Engineer: The target is a CBM11 domain-containing protein from the Cyanobacteriota/Melainabacteria group, and the binder is an 87-residue minibinder.

Target sequence: MKSADGWMKDGNPEQYEIGIDDSTVHNASPSLAIRFNSDDEPAGFAAAFQNLEARKFLDKRLRMTAFVKTEQVDGAGLWMRVDGPNEDQPLAFDNMFTRQIKNTTDWKRYEVVLDIPARATGISYGALLNGKGQVWVADFNFEEVGNDVATTVKKPRKTATRSA

Starting binder sequence: SKNERVIARMEQFWPNFLYFEYTPEEIRKHMKEALSNFFPEDSKELKEVIDNYVEVVKITRKLHDQGYSSKELMKIFKEKIKEFFKK

The predicted pose of the binder on its target:
């Protein structure tokens, strides 16, 4: 794999290789790859992500799609997180934990659909790998959609509000 | 080890349950599915692990509602999960 310049790492990436794979492509596009690469048992997961400016999507419903291929994975998925001014309260988050991609699968299109509130300050998106195996992701696409397209996640919990 | 892998899954899923509207029943369902490969199906051990996890989620939710930071809550979460697996 080649260096994944422009992709940041998260989770427990020490046991993983994260890079660009020119030999596993979708529609001739190089793929982002995450591969478990350790003789030890997996002690976590690895994620790769990029930031997207929130300004273009404020008060919109955003559909992210990407194609995903897997080989012998314990669990893989796309993820997207919407942050606001309070670092202790994300505004939206989907890591596909209720619908993880497992085992060996050929290229298939997956989606994450989140609302982007007006107070959003940043969007992060990418892919993750739980446990063993290898995942490839290609052709990230972002599209504004209407309310007839359901979000893929639960609403945020109501937090305690301080009295004025 | 098996415990390390179980703890890793708990840590990965915990932010979803901390920040978003999952009922205890939904949390149990998702954790049963996520942890089933590490325990005998429907075992007493699996039930005890999930029961403890749901309690830790409830505790950390309560502290979050009181204004604890995400950083403070991660530390508390790790301590309580570690205490459970010390036995």
């Amino acid at each position: 794999m080649k260096s994944a310049d422009g992709w940041m790492k998260d989770g427990n990436p020490e046991q993983y290789e994260i890079g660009i794979d020119d030999s596993t492509v979708h529609n001739a596009s190089p793929s982002l790859a995450i591969r478990f690469n350790s003789d030890d048992e997996p002690a976590g997961f690895a994620a790769a992500f990029q930031n997207l400016e929130a300004r273009k999507f404020l008060d919109k419903r955003l559909r992210m799609t990407a194609f995903v291929k897997t080989e012998q994975v314990d669990g893989a998925g796309l993820w997207m997180r919407v942050d606001g001014p309070n670092e202790d309260q994300p505004l939206a988050f989907d890591n596909m934990f209720t619908r993880q991609i497992k085992n060996t699968t050929d290229w298939k299109r997956y989606e994450v659909v989140l609302d982007i509130p007006a107070r959003a300050t940043g969007i992060s998106y990418g892919a993750l790998l739980n446990g063993k195996g290898q995942v490839w992701v290609a052709d990230f696409n972002f599209e504004e959609v209407g309310n007839d397209v359901a979000t893929t996640v639960k609403k945020p919990r109501k937090t305690a509000t301080r009295s004025a | 080890s098996k415990n390390e892998r179980v703890i890793a899954r708990m840590e990965q899923f915990w932010p979803n349950f901390l920040y978003f509207e999952y009922t205890p029943e939904e949390i149990r369902k998702h954790m049963k599915e996520a942890l089933s490969n590490f325990f005998p199906e429907d075992s007493k051990e699996l039930k005890e692990v999930i029961d403890n996890y749901v309690e830790v989620v409830k505790i950390t939710r309560k502290l979050h509602d009181q204004g604890y930071s995400s950083k403070e809550l991660m530390k508390i979460f790790k301590e309580k999960i570690k205490e459970f697996f010390k036995k």

Structures and binding effects alike are computed here, not measured, so experiments might show something different. Suppose phenylalanine 13 to tyrosine, on helix 1, were introduced into the binder. What would happen to its binding?

Analyst: It would likely improve. Phe13 packs on the target's Phe97. In the model, Tyr13 keeps that packing and adds hydrogen bonds to the target's Gln100 and Asn130. The likely reason is that the ring stays while its new hydroxyl suits polar neighbours. Tyr13 is carried forward in the best design so far.

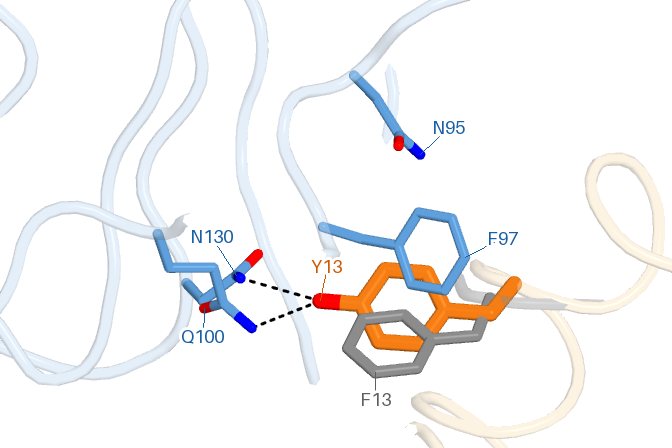
Phenylalanine 13 to tyrosine, with the old side chain in gray, the new one in orange, and the target's Asn95, Phe97, Gln100 and Asn130 in blue. These views use one predicted model apiece and draw its polar contacts as dashes; only those that persist from model to model count as bonds in the text.

Engineer: Next, a double mutant of that design: phenylalanine 20 to methionine, in the loop after helix 1, and histidine 64 to leucine, on helix 3. Would this pair hurt how the binder sticks to the target?

Analyst: Yes, it's predicted to hurt. Phe20 lies against the target's Pro90, Ala92, Phe93, Lys154 and Pro156, but Met20 keeps only Pro156. His64 gives up a hydrogen bond to the backbone of Asp88, and Leu64 packs on Thr159 instead. Losing the broad aromatic contact may matter, though the pair can't separate the two effects. The best design so far is unchanged.

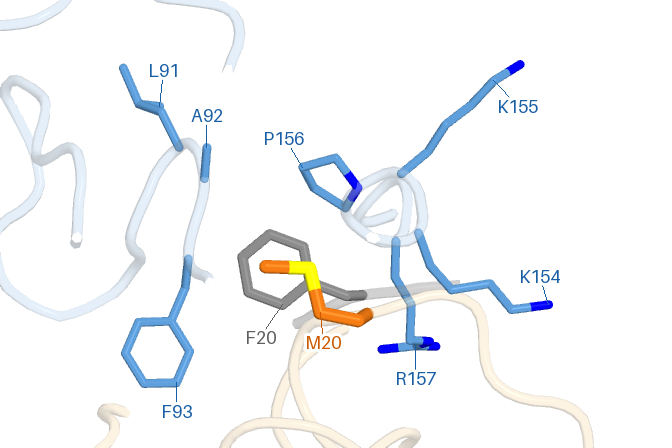
Phenylalanine 20 to methionine, near the target's Phe93, Lys154 and Pro156.

Engineer: Which direction does binding move with serine 70 to lysine, on helix 4?

Analyst: Downward, by prediction. Ser70 packs on the target's Asp88 and hydrogen-bonds to it through both backbone and side chain. Lys70 hardly meets Asp88 at all. Opposite charge looks favorable on paper, but here it apparently doesn't make up for the close contacts lost. Serine stays.

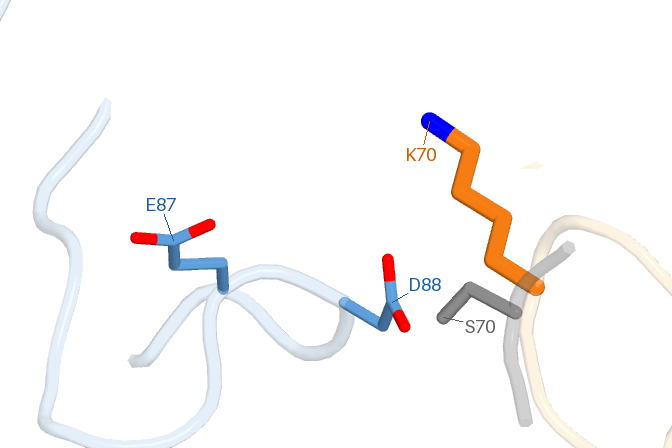
Serine 70 to lysine, beside the target's Glu87 and Asp88.

Engineer: Suppose glutamate 33 to leucine, on helix 2, and aspartate 65 to glutamine, on helix 3, were introduced together. What would happen to binding?

Analyst: It would probably weaken. Glu33 has no lasting contact with the target, and Leu33 only grazes Lys102. Asp65 has more to lose: its salt bridge with the target's Arg157 disappears. Gln65 hydrogen-bonds to the backbone of Lys158 and packs on Thr159 instead. A neutral side chain can't replace that charge pairing, which may explain the drop, but the substitutions weren't tested apart. Neither is kept.

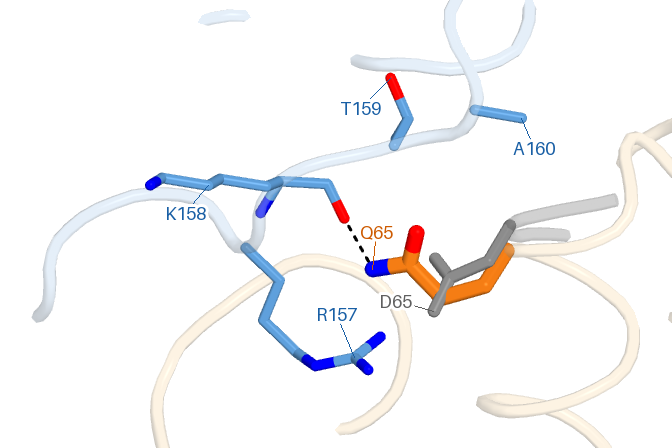
Aspartate 65 to glutamine, with the target's Arg157, Lys158, Thr159 and Ala160.

Engineer: Would histidine 30 to threonine, on helix 2, combined with serine 70 to arginine hurt how this binder holds the target?

Analyst: Yes, and the predicted loss is large. His30 packs on the target's Phe97 and Thr98, whereas Thr30 only brushes Thr98. Arg70 keeps the backbone hydrogen bond to Asp88 but loses serine's side-chain bond and packing. The smaller, non-aromatic Thr30 may leave Phe97 less well covered, but the blame can't be divided. The best design so far stands.

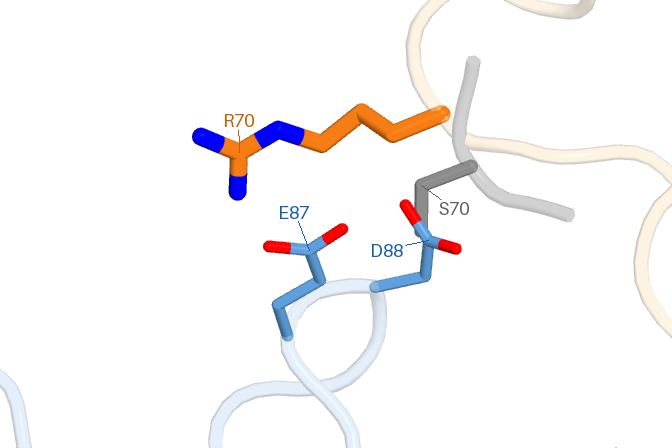
Serine 70 to arginine, beside the target's Glu87 and Asp88.

Engineer: Arg61, on helix 3, sits near the target's Arg157, so two positive charges are close together. Which direction does binding move with arginine 61 to leucine?

Analyst: Sharply downward in the predictions. Leu61 still packs on Arg157, and the like-charge pairing is gone. Elsewhere, Arg9 loses its packing on the target's Asn130, and Tyr13 its hydrogen bond there, while some new hydrogen bonds form. These contacts don't clearly account for so large a loss. Arg61 remains.

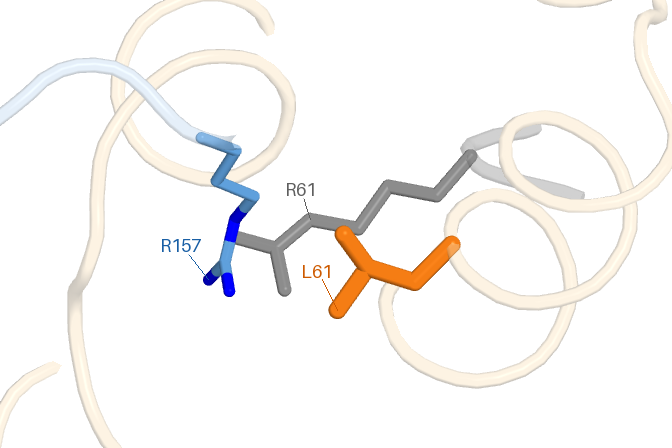
Arginine 61 to leucine, next to the target's Arg157.

Engineer: Suppose glutamine 12 to arginine, on helix 1, and glutamate 33 to proline, on helix 2, were introduced. What would happen to binding?

Analyst: It would probably weaken a great deal. Arg12 keeps what Gln12 has, packing on the target's Phe45 and a hydrogen bond to Asn130. Position 33 has no steady contact before or after. Proline commonly disrupts helices, so it is a plausible culprit, but this mutant can't prove it. Both substitutions are dropped.

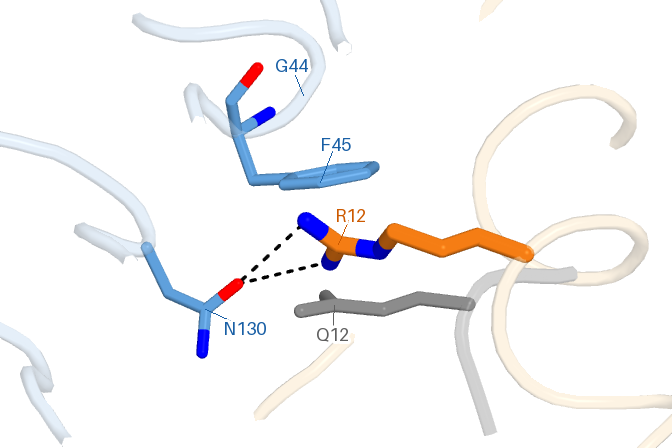
Glutamine 12 to arginine, with the target's Gly44, Phe45 and Asn130.

Engineer: Would phenylalanine 20 to leucine, this time as a single substitution, hurt binding?

Analyst: Yes, it's predicted to hurt. Phe20's packing on the target's Pro90, Ala92, Phe93, Lys154 and Pro156 shrinks to glancing contacts. Leucine is greasy but lacks a flat ring, so hydrophobicity alone seems not to be enough here. Phe20 stays in the best design so far.

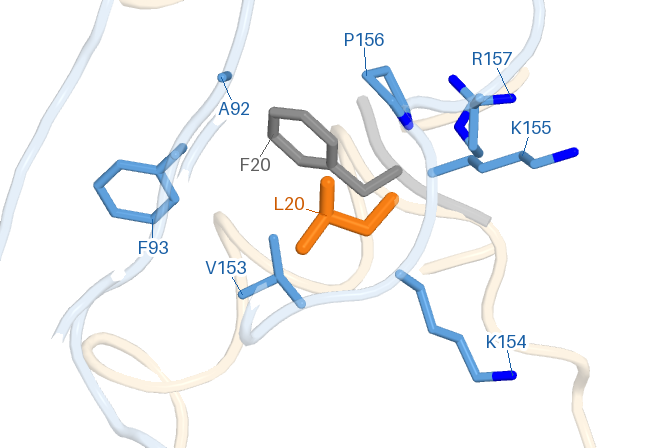
Phenylalanine 20 to leucine, near the target's Phe93, Val153, Lys154 and Pro156.

Engineer: Which direction does binding move with phenylalanine 20 to tyrosine plus serine 70 to valine?

Analyst: Upward, according to the model. Tyr20 packs on the target's Phe93, Val153, Lys154 and Pro156, and its side chain hydrogen-bonds to the backbone of Phe93. Val70 gives up serine's bonds to Asp88 and packs on Gln89, while neighbouring Lys71 now packs on Asp88. Tyrosine keeps the ring and adds a polar group, which may help, but valine's share is unknown. Both are carried forward.

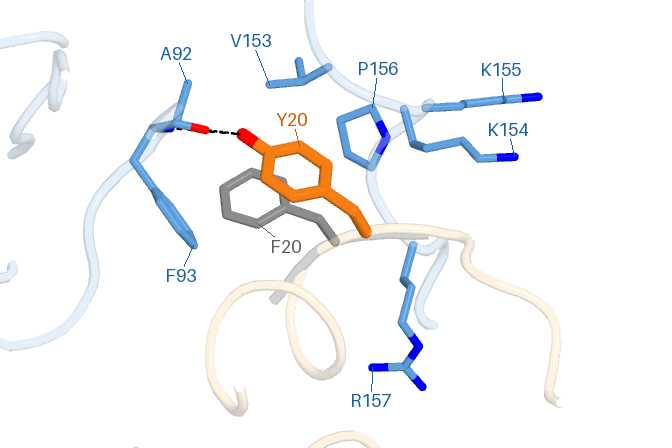
Phenylalanine 20 to tyrosine, with the target's Phe93, Val153, Lys154 and Pro156.

Engineer: Suppose glutamate 26 to arginine, on helix 2, were introduced with arginine 61 to leucine. What would happen?

Analyst: Binding would probably weaken severely. Glu26 forms a salt bridge with the target's Lys154; Arg26 still packs there, but with two positive charges close together. Leu61 again packs on Arg157. The charge reversal probably does no good, yet leucine 61 alone was already predicted to be very costly in an earlier background, so Arg26's share is unclear. Glu26 and Arg61 stay.

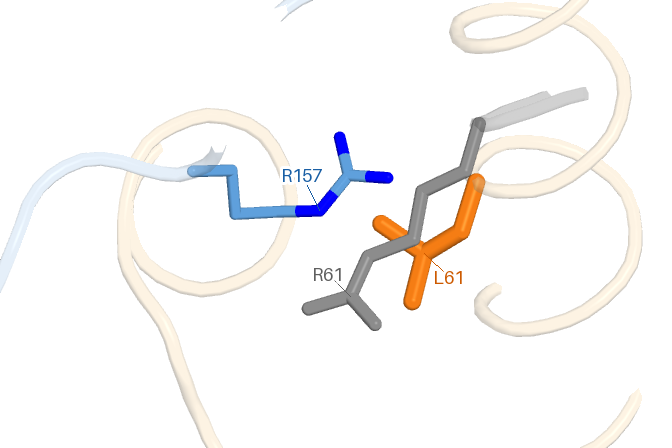
Arginine 61 to leucine, next to the target's Arg157.

Engineer: Would tyrosine 20 to asparagine together with glutamate 21 to leucine, both in the loop after helix 1, hurt how the binder sticks?

Analyst: Yes, badly, by prediction. Asn20 loses Tyr20's packing and its hydrogen bond to the backbone of Phe93, leaving only light touches. Leu21 keeps the backbone pairing with the target's Lys155 and the packing on Lys155 and Arg157, though not glutamate's negative charge. The missing ring at 20 is a reasonable suspect, but the two changes came together. The best design so far keeps Tyr20 and Glu21.

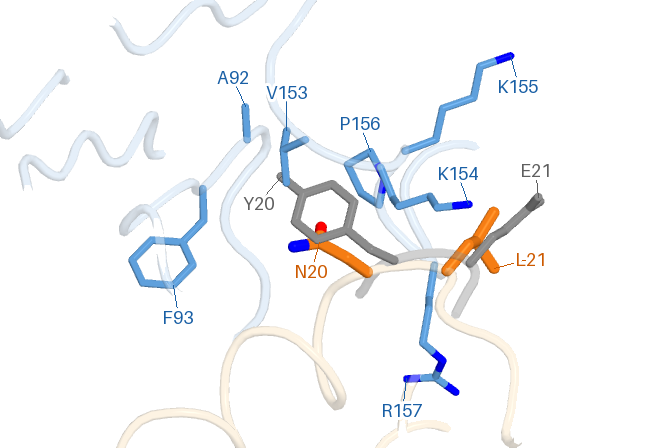
Tyrosine 20 to asparagine and glutamate 21 to leucine, with the target's Phe93, Lys154, Lys155, Pro156 and Arg157.

Engineer: Which direction does binding move with asparagine 16 to methionine, on helix 1, and glutamate 21 to aspartate?

Analyst: Downward, the predictions say. Asn16 packs on the target's Phe93 and Phe97, but Met16 keeps only Phe93. Asp21 retains the backbone pairing with Lys155 and the packing on Arg157, yet no longer packs on Lys155. Aspartate's shorter side chain may explain that lost contact. Which substitution costs more is unresolved, and neither is adopted.

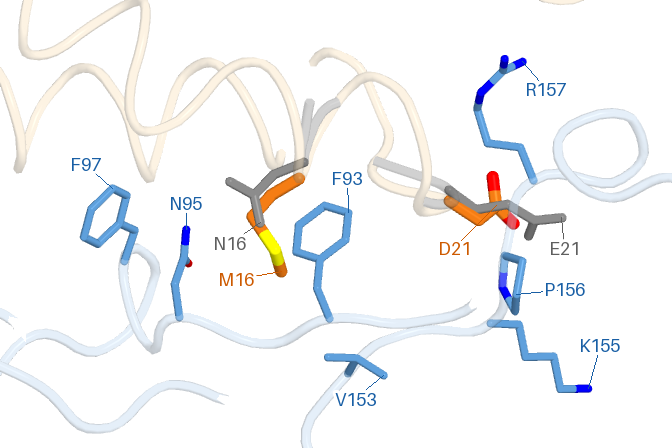
Asparagine 16 to methionine and glutamate 21 to aspartate, with the target's Phe93, Phe97, Lys155 and Arg157.

Engineer: Suppose arginine 61 were changed to glutamate instead. What would happen to binding?

Analyst: Probably little change at all. Glu61 packs on the target's Arg157 as Arg61 does, and its backbone hydrogen-bonds to that residue. Glutamate also replaces a like charge with an opposite one, yet no predicted gain follows, and the contacts don't say why. The best design so far keeps Arg61.

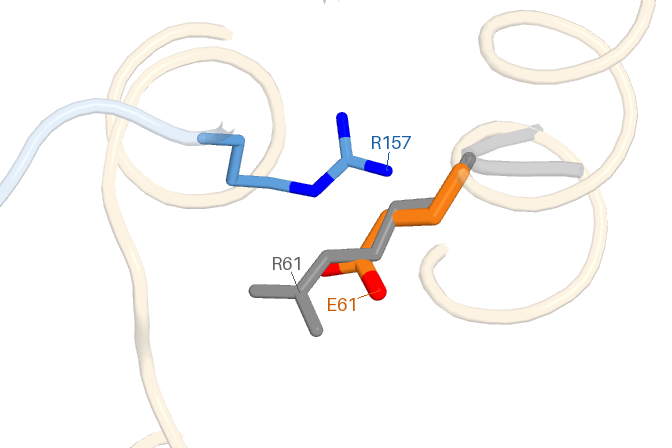
Arginine 61 to glutamate, next to the target's Arg157.

Engineer: Would leucine 18 to isoleucine and tyrosine 19 to glycine, at the end of helix 1, hurt binding?

Analyst: No, likely no real effect. Ile18 keeps leucine's backbone hydrogen bond to the target's Arg157. Gly19 loses tyrosine's packing on Gln89, Pro90 and Phe93 but keeps the backbone pairing with Arg157. That shared backbone bonding may be what counts most here. The original pair stays, since the mutant is no better.

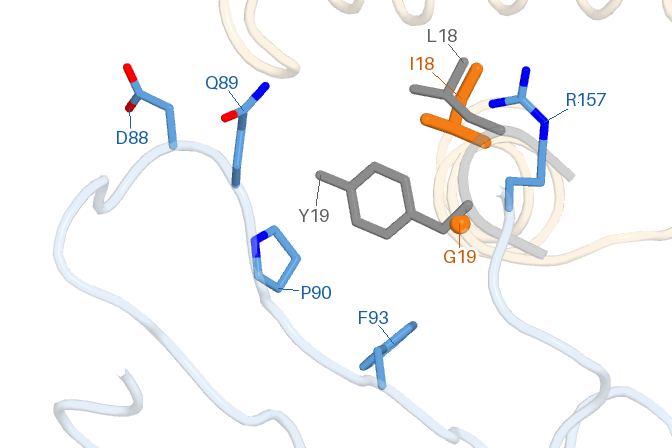
Leucine 18 to isoleucine and tyrosine 19 to glycine, with the target's Gln89, Pro90, Phe93 and Arg157.

Engineer: Which direction does binding move with arginine 5 to tyrosine, on helix 1, plus serine 36 to aspartate, in the loop after helix 2?

Analyst: Upward, as modelled. Arg5 gives up a salt bridge with the target's Glu41, and Tyr5 packs on Pro42, Ala43, Gly44 and Gly131. Ser36 has no steady contact, while Asp36 forms a salt bridge with Lys102. An aromatic ring suits that small, largely nonpolar patch, and a negative charge suits lysine, though the gain can't be split between them. Both join the best design so far.

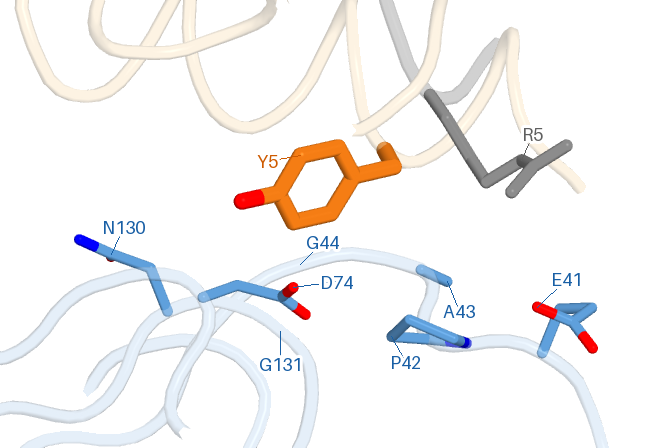
Arginine 5 to tyrosine, with the target's Pro42, Ala43, Gly44 and Gly131.

Engineer: Suppose glutamine 12 to leucine and histidine 64 to valine were introduced. What would happen to binding?

Analyst: It would probably weaken greatly. Leu12 still packs on the target's Phe45 and Asn130, but can't make glutamine's side-chain hydrogen bond to Asn130. Val64 merely skims Gln89, where His64 packs on Thr159. Losing polar character at 12 may contribute, but the pair leaves that open. Neither is kept.

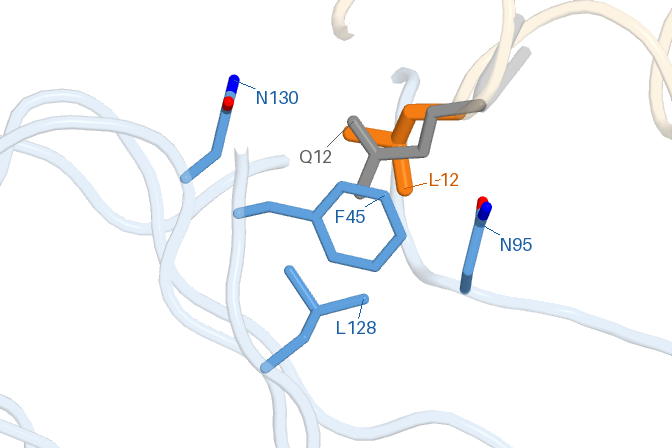
Glutamine 12 to leucine, with the target's Phe45, Asn95, Leu128 and Asn130.

Engineer: Which design does that leave on top, and what does this target want from a binder?

Analyst: The overall best carries Tyr5, Tyr13, Tyr20, Asp36 and Val70, and is predicted to bind far better than the start.

Final binder sequence: SKNEYVIARMEQYWPNFLYYEYTPEEIRKHMKEALDNFFPEDSKELKEVIDNYVEVVKITRKLHDQGYSVKELMKIFKEKIKEFFKK

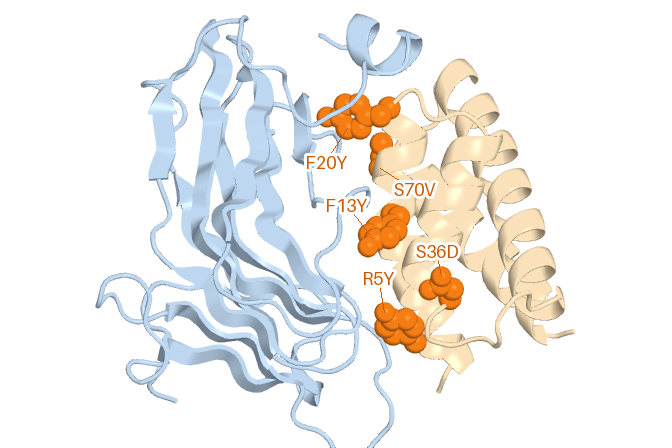
The whole final complex, with the target in pale blue, the binder in pale orange, and the side chains that differ from the start as orange spheres.

Analyst: The predictions favor aromatic side chains at three places. Tyrosine at 13 has the clearest support, having been tested alone. Position 20 wants a ring against Phe93, Lys154 and Pro156: leucine alone is worse, and the methionine and asparagine mutants also lose. Tyrosine at 5 suits the patch around Pro42 to Gly44, though its gain came alongside Asp36.

The target's basic residues favor acids: Glu26 facing Lys154, Asp36 facing Lys102 and Asp65 facing Arg157. All three rest on paired substitutions. Keeping Gln12, Asn16, Glu21, His30 and His64 is prudent on similarly shared evidence.

Avoid leucine at 61, where arginine and glutamate score alike for reasons the contacts don't reveal. Avoid lysine at 70 as well; arginine there also came in a losing pair, while valine came in a winning one. Tyr19's side chain looks less critical than its backbone. Above all, matching charge or greasiness isn't enough if the new side chain loses its close contact with the target.